# Mutating a minibinder against an arabinose-binding domain protein

The target was an alpha-L-arabinofuranosidase B arabinose-binding domain-containing protein from Actinomycetes, possibly just one domain of it: MTRRPADGTPNFGIPVADGVTPYRLRSHNVADRYIRHWEFRGRIDANVTAPADSQFRIVTGLAGTGTVSLESTSNPGYYLRHKNYEIWVERNDGSTLYRNDASFFRPAGLADSTGVSFESFNFAGRYLRHDEQLLYVQVPSTATDRADATFHLE

The starting design was a 64-residue minibinder: MKVLKEFSEKEFKAFFKIQLPAVIEAAKDVKKQQGLSDEEFKAFLAEQLEAYEKKKNSILKAVQ

Co-folded model of the target and the binder:
């Protein structure tokens, strides 16, 4: 059975007031940890003492309307993107591949419809998720996988 | 705060047409980066296309 978006109405993005407001993305199943970058690697961590490292602007996706991209507040022009299945914060180099790698569907959270999940635009069926502390894009197959791929905006 | 526009069936169909070549190009990039054989590439691409079709069909059914 194919999974349907929450509320029965497809929604490719989350509400974005003006593309300037930074948000933190709190892990659903490791509730004291937030998506952040460290040495440009995407990961989840608690007690992020440099707030901008865990703050991202959610903008219209670089691949186009219907997707979102996650711009680092501490590195303007750098976005979360997948590279070799890993999530990194890297400078937009303007290439089509980079723009697609940095673009995600934003369905309701796979483990909690009040949260969000991020499905890769060009790696169909793969979602941004943590595995221990590091972030990847992977196909969710278990309840734990779905929880690992669910985040809450703060 | 503004909510992103909800897409009609026609708009979703147009969007999925744009997504398909991006999925194919990403698979070609994987083949190049990982040195996949033709057989490995066909399997990876088939997996990707299956996921794409399932998502597309699910969404288009939901908006009817």
């Amino acid at each position: 059975m194919t999974r349907r978006p929450a509320d029965g109405t497809p929604n490719f993005g989350i509400p974005v007031a003006d593309g300037v407001t930074p948000y933190r993305l709190r892990s659903h199943n490791v509730a004291d940890r937030y998506i952040r970058h460290w040495e440009f690697r995407g990961r989840i961590d608690a007690n992020v003492t440099a707030p901008a490292d865990s703050q991202f602007r959610i903008v219209t996706g670089l691949a186009g309307t219907g997707t979102v991209s996650l711009e680092s507040t501490s590195n303007p022009g750098y976005y979360l993107r997948h590279k070799n299945y890993e999530i990194w914060v890297e400078r937009n180099d303007g290439s089509t591949l980079y723009r697609n790698d940095a673009s995600f569907f934003r369905p309701a959270g796979l483990a909690d419809s009040t949260g969000v999940s991020f499905e890769s635009f060009n790696f169909a069926g793969r979602y941004l998720r943590h595995d221990e502390q590091l972030l990847y894009v992977q196909v969710p197959s278990t309840a734990t996988d779905r929880a690992d791929a669910t985040f809450h905006l703060e | 705060m503004k909510v992103l526009k909800e897409f009609s069936e026609k708009e979703f169909k147009a969007f999925f047409k744009i997504q398909l070549p991006a999925v194919i190009e990403a698979a070609k990039d994987v083949k190049k980066q990982q040195g996949l054989s033709d057989e490995e590439f066909k399997a990876f691409l088939a997996e990707q296309l299956e996921a794409y079709e399932k998502k597309k069909n699910s969404i288009l059914k939901a908006v009817q």

The site combined the target's aromatic Phe12, Phe105, Phe121 and Phe123 with a Thr65–Gly66–Thr67 loop and the charged Glu119 and Arg126. The binder covered it with an N-terminal loop and two helices. All structures here were modeled, so every effect on binding is a prediction and not a measurement.

## The N-terminal loop and both helices

Round 1 combined K2A, F15N and Q48L. Binder Lys2 had grazed target residues 15–17, Phe15 had nestled among target Phe12, Gly66, Thr67, Phe105 and Phe121, and Gln48 had leaned on target Phe123. Predicted binding was far weaker, with no reliable pose. Replacing a well-surrounded ring with a small amide was the likeliest cause, although the three mutations were not separated.

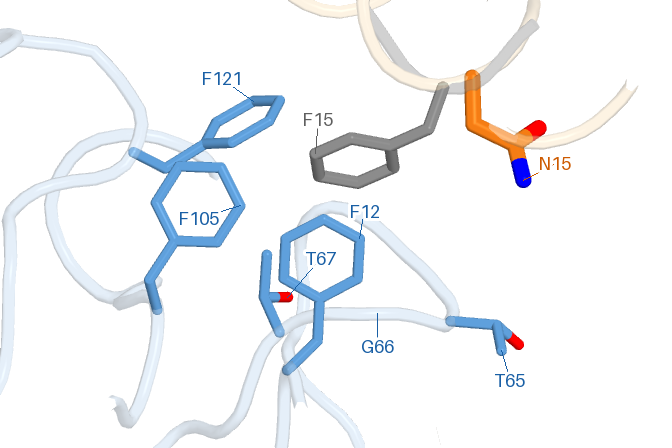
F15N on the earlier pose, with the old side chain gray, the new one orange, and target residues including Phe12, Phe105 and Phe121 blue. Here and below, any dashes link polar atoms that lie close in one sampled model; the text counts only contacts that most of the models share.

Round 2 tried V3T at a binder loop position with no lasting target contact. Predicted binding was essentially unchanged, and the starting sequence remained the working design. The similarly sized threonine found no partner either, and binder Phe7 let go of target Thr65 and Gly66 at no apparent cost.

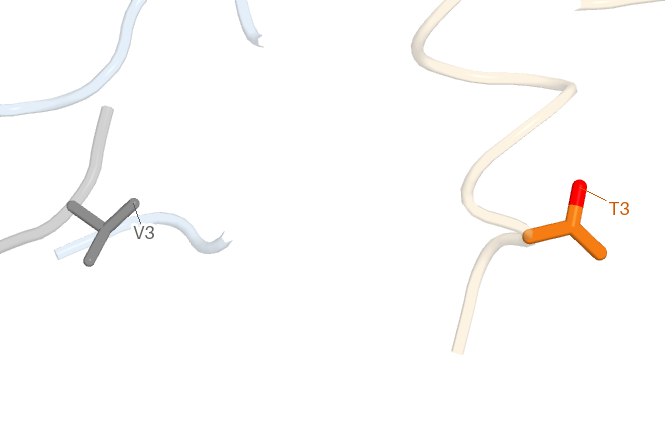
V3T, with no target residue near enough to draw.

Round 3 paired V23A with F44Y. Binder Val23 had rested against target Asn122, while Phe44 had only brushed target Tyr85 and Arg126. The pair was predicted to destabilize the complex severely, and the binder could not be placed with confidence. Lost bulk at 23 or an added hydroxyl at 44 may have disturbed packing, at the interface or between the helices.

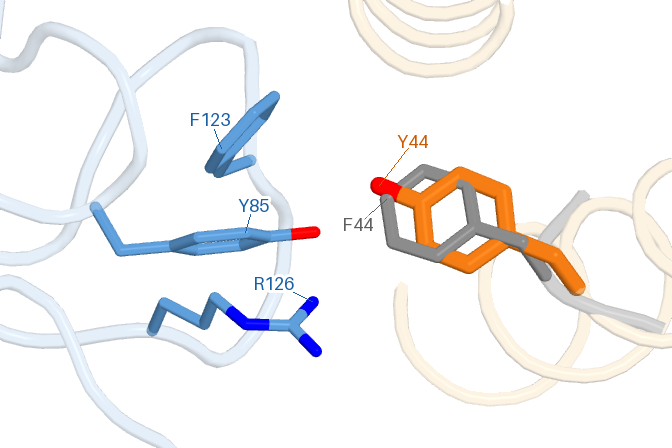
F44Y on the earlier pose, beside target Tyr85, Phe123 and Arg126.

Round 4 introduced A22D, D29E and I59L. Binder Ala22 had touched target Phe121, Asp29 target Leu97, and Ile59 target Pro10 and Phe12. The set was expected to hurt badly and gave no dependable pose. Two mutations were conservative, so the new carboxylate beside an aromatic ring was the natural suspect, since burying a charge is costly.

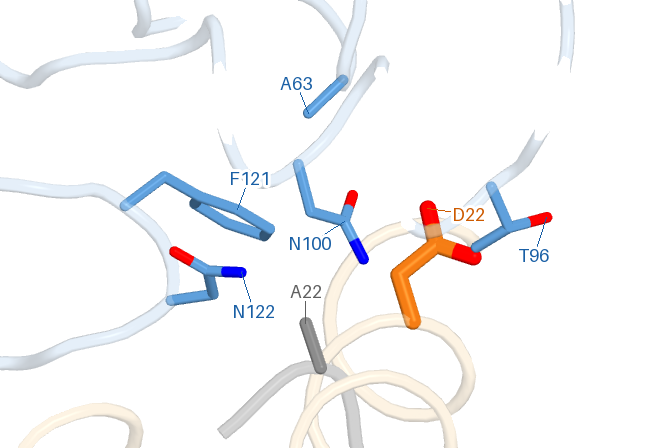
A22D with target Asn100, Phe121 and Asn122.

Round 5 made Q34R and Y52H, where the binder had made glancing contact with target Tyr85 and Ala124, respectively. These were predicted to impair binding greatly, leaving the pose uncertain. Such faint contacts did not explain so large an effect.

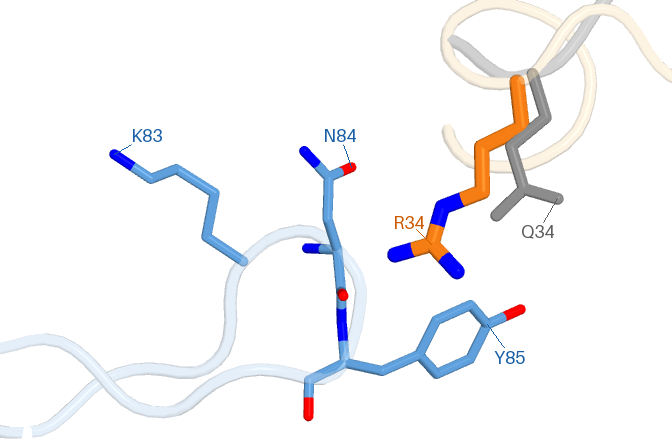
Q34R on the earlier pose, near target Lys83, Asn84 and Tyr85.

Round 6 brought together M1L, K2P and A22Y. Binder Met1 had lain on target Pro15, Lys2 had skimmed the same stretch, and Ala22 had faced target Phe121. Predicted binding was much weaker, and no convincing pose emerged. Tyrosine may have been too large for the space, or proline may have constrained the loop.

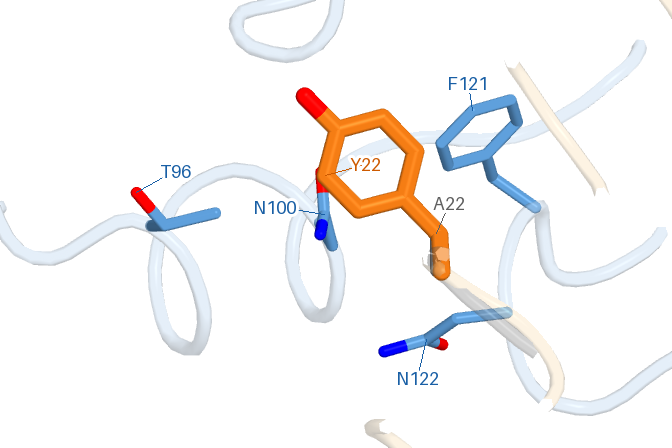
A22Y on the earlier pose, with target Thr96, Asn100, Phe121 and Asn122.

Round 7 tested E6Y, Q19I and A51T. Binder Glu6 had lacked a regular partner, and Ala51 had sat against target Ala124. Binder Gln19 had contacted target Phe105 and Phe121, hydrogen bonding to the latter's backbone. The combination was expected to hurt greatly, and its placement was unreliable. Isoleucine could not keep that hydrogen bond, and two new β-branched residues may have fitted poorly in the helices.

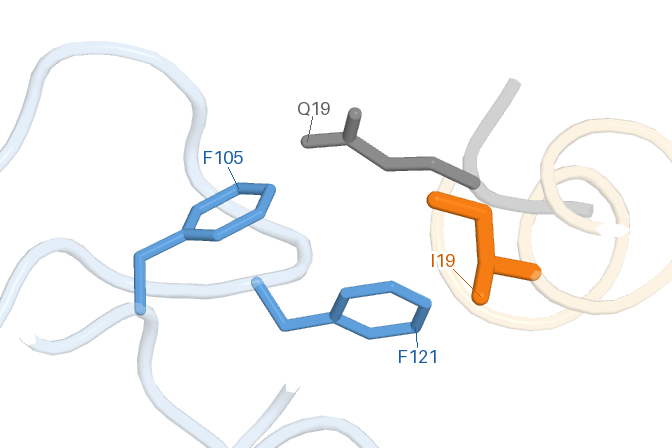
Q19I on the earlier pose, next to target Phe105 and Phe121.

Round 8 made K2L, K54T and S58E. Of these binder residues, only Lys2 had reached the target, lightly, around Pro15. The mutations were predicted to destabilize the complex markedly. Leu2 settled on target Ile14, but the pose shifted and binder Glu47 lost its salt bridge to target Arg126. The shift, or the more negative charge from all three mutations, may have been responsible.

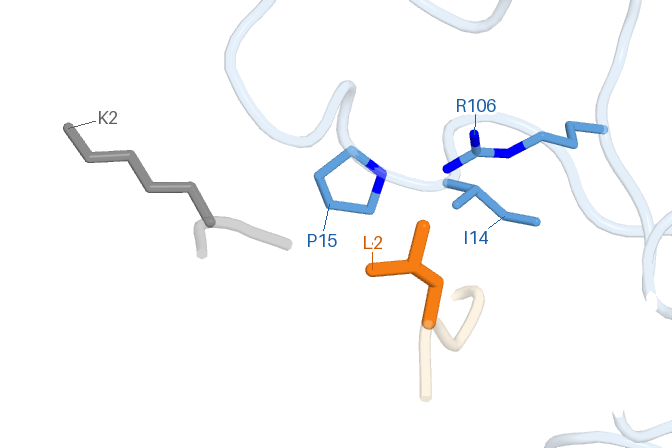
K2L on the new pose, with target Ile14, Pro15 and Arg106.

Round 9 tried A22V alone, at the binder alanine facing target Phe121. Predicted binding was far weaker. Valine reached target Asn100, Phe121 and Asn122, but binder Val23 lost target Asn122 and binder Phe7 lost target Thr65. This suggested that a small residue let helix 1 seat closely, which also fitted the variants carrying aspartate and tyrosine here.

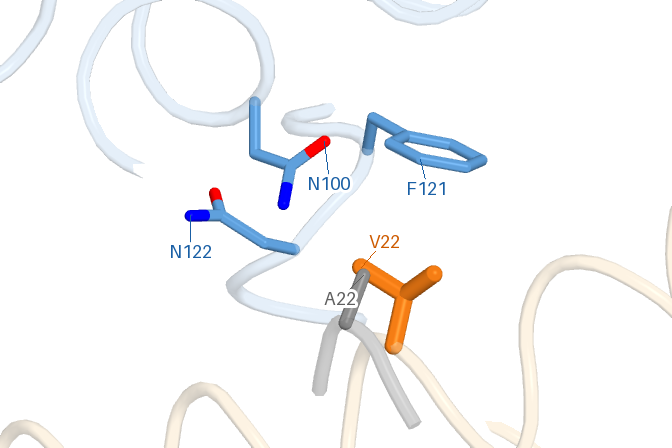
A22V among target Asn100, Phe121 and Asn122.

Round 10 made K2R, replacing the binder lysine that had grazed target Pro15, Val16 and Ala17. It was predicted to leave binding about the same, so the working design was still the original. Arginine kept the positive charge and only brushed target Pro15, consistent with a peripheral role.

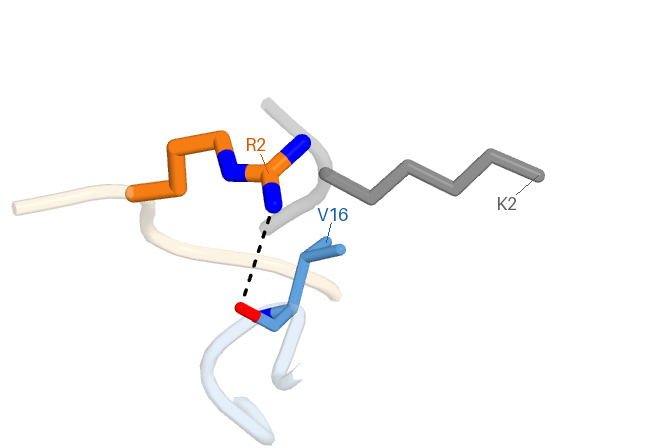
K2R on the new pose, near target Val16.

## Around target Phe12, Phe105 and Phe121

Round 11 paired F7M with Q19M. Binder Phe7 had covered target Phe12, Thr65 and Gly66, and Gln19 had met target Phe105 and Phe121 with its hydrogen bond to the Phe121 backbone. The pair was predicted to improve binding and became the working design.

Met19 kept both rings without the hydrogen bond, while Met7 kept only target Phe12. The pose shifted, bringing binder Ala22 onto target Asn100 and binder Ile59 onto target Phe105. Binder Phe15 lost target Gly66 and Thr67, and the salt bridge to target Arg126 went too. Flexible, nonpolar methionine plausibly suited the two rings better than an amide did, though neither mutation was tested alone.

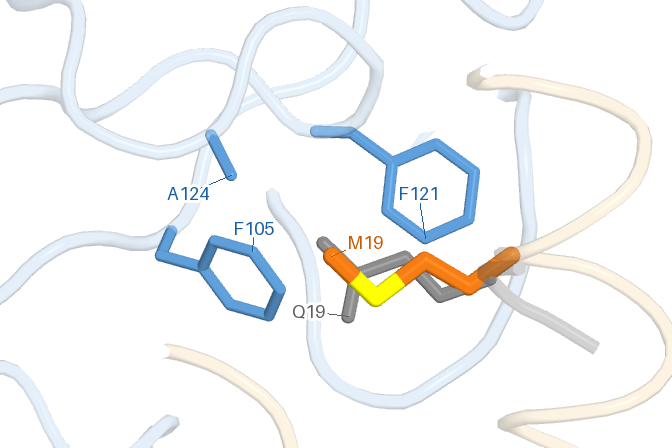
Q19M with target Phe105, Phe121 and Ala124.

Round 12 combined V3T, L4F and the reversion M7F. Binder Val3 had just reached target Gly13, Leu4 had made no consistent contact, and Met7 had touched target Phe12. Predicted binding was stronger, and all three were carried forward.

Phe4 lay against target Phe12, Gly13, Gly66 and Phe105, Phe7 met target Thr65, and binder Phe15 regained target Gly66. Thr3 stayed marginal. The new ring at 4, spanning two target aromatics and the exposed backbone of two glycines, was the most plausible contributor, but its effect was not isolated.

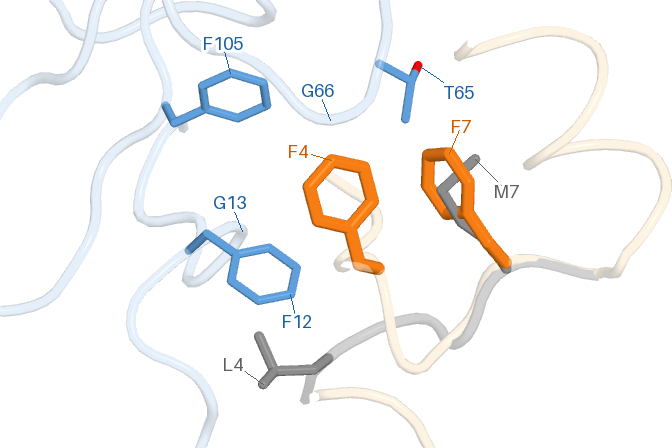
L4F and M7F on the new pose, with target Phe12, Gly13, Thr65, Gly66 and Phe105.

Round 13 made P21E in binder helix 1, where the proline had no persistent contact with the target. The mutation was expected to help and joined the working design. Glu21 made no steady contact either, so the interface did not explain the gain. Proline lacks the backbone NH used in helical hydrogen bonding, so replacing it probably steadied the helix.

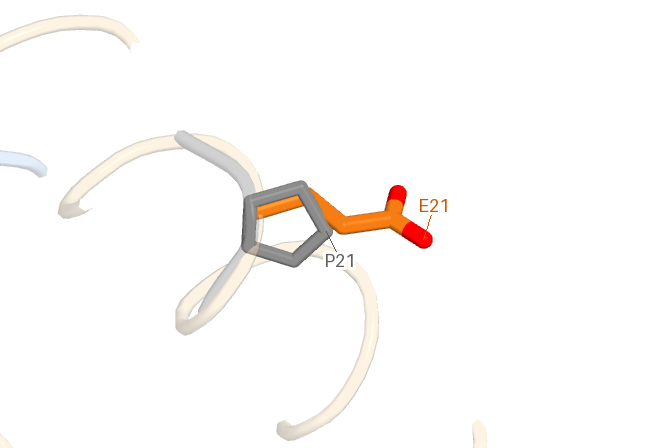
P21E, with no target residue within drawing range.

Round 14 tried K2E, F7V and M19L. Binder Lys2 and Phe7 had both rested on target Thr65, and Met19 had spanned target Phe105 and Phe121. The set was predicted to impair binding and was dropped.

Glu2 and Val7 disengaged, and Leu19 retained only target Phe121. In the shifted pose, binder Phe15 gained target Pro10 and Phe12, but binder Met1 lost target Thr60 and binder Phe4 lost target Gly66 and Phe105. Shorter side chains may have lacked the necessary reach, and the charge reversal could also have mattered.

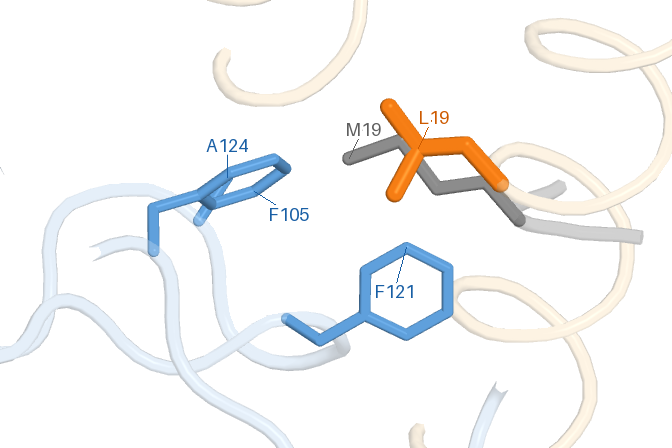
M19L beside target Phe105, Phe121 and Ala124.

Round 15 paired F15E with I18M. Binder Phe15 had contacted target Gly66, Thr67, Phe105 and Phe121, and Ile18 had also leaned on that last ring. Predicted binding was far weaker. The binder took a different pose, with Glu15 against target Phe12 and Met18 scarcely reaching target Thr65. As with asparagine earlier, a polar residue at 15 seemed ill suited to the aromatic patch, although both variants carried other mutations.

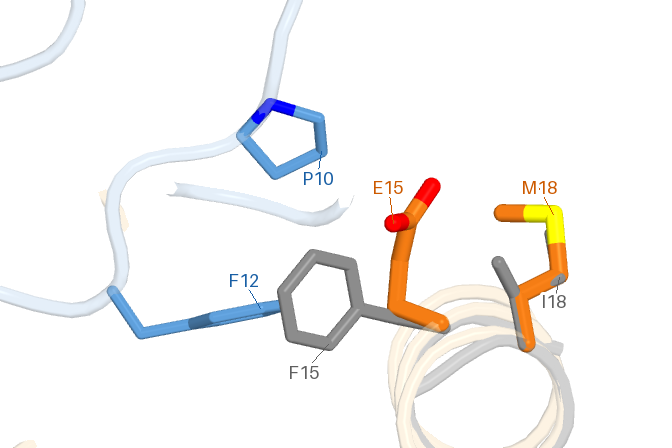
F15E and I18M on the new pose, with target Pro10 and Phe12.

## Helix 2 and target Glu119

Round 16 made K55Y. Binder Lys55 had lain along target Phe105 and Glu119 and formed a salt bridge with the glutamate. This single mutation was predicted to destabilize the complex severely, gave no trustworthy pose and was not kept. Lysine offered both a hydrocarbon stem for the ring and a positive tip for the acid. Tyrosine gave up the charge and may also have been too bulky.

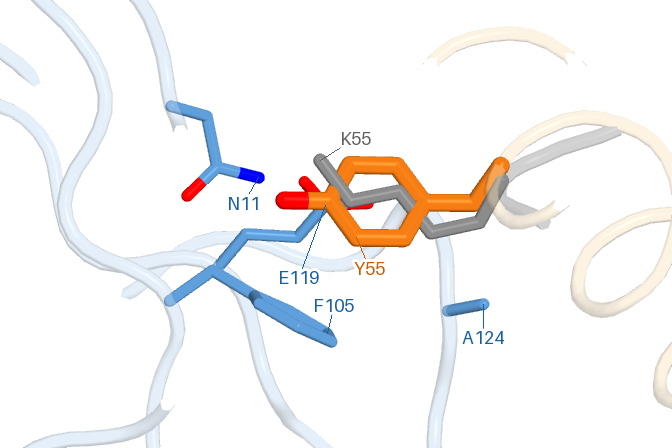
K55Y on the earlier pose, with target Asn11, Phe105, Glu119 and Ala124.

## The whole interface

The best design came from round 13. It differed from the start by V3T, L4F, Q19M and P21E, with far stronger predicted binding and a confidently modeled interface.

Its sequence was: MKTFKEFSEKEFKAFFKIMLEAVIEAAKDVKKQQGLSDEEFKAFLAEQLEAYEKKKNSILKAVQ

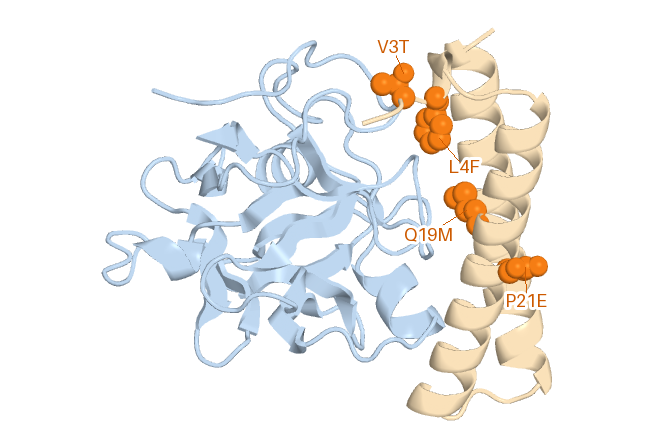
The final complex, with the target pale blue, the binder pale orange and the side chains that differ from the start as orange spheres.

The predictions favored nonpolar coverage of target Phe12, Phe105 and Phe121. On the binder, that meant aromatic rings at 4 and 15 and a long, flexible methionine at 19, supported by Ile18, Ile59, Ala62 and Val63. Binder Phe4 also formed a backbone-to-backbone hydrogen bond with target Phe12, while binder Val23, Ala26 and Val30 extended the interface over target Asn122 and Phe123. These assignments rested on modeled contacts and combined mutations.

Single mutations gave the clearest preferences in the binder: a small alanine at 22, lysine at 55 opposite target Glu119, and glutamate over proline at 21. The salt bridge to target Arg126 appeared dispensable. The predictions argued against bulk at binder position 22, against trading the lysine at 55 for an aromatic ring and, less directly, against polar residues at 15 or branched ones at 19.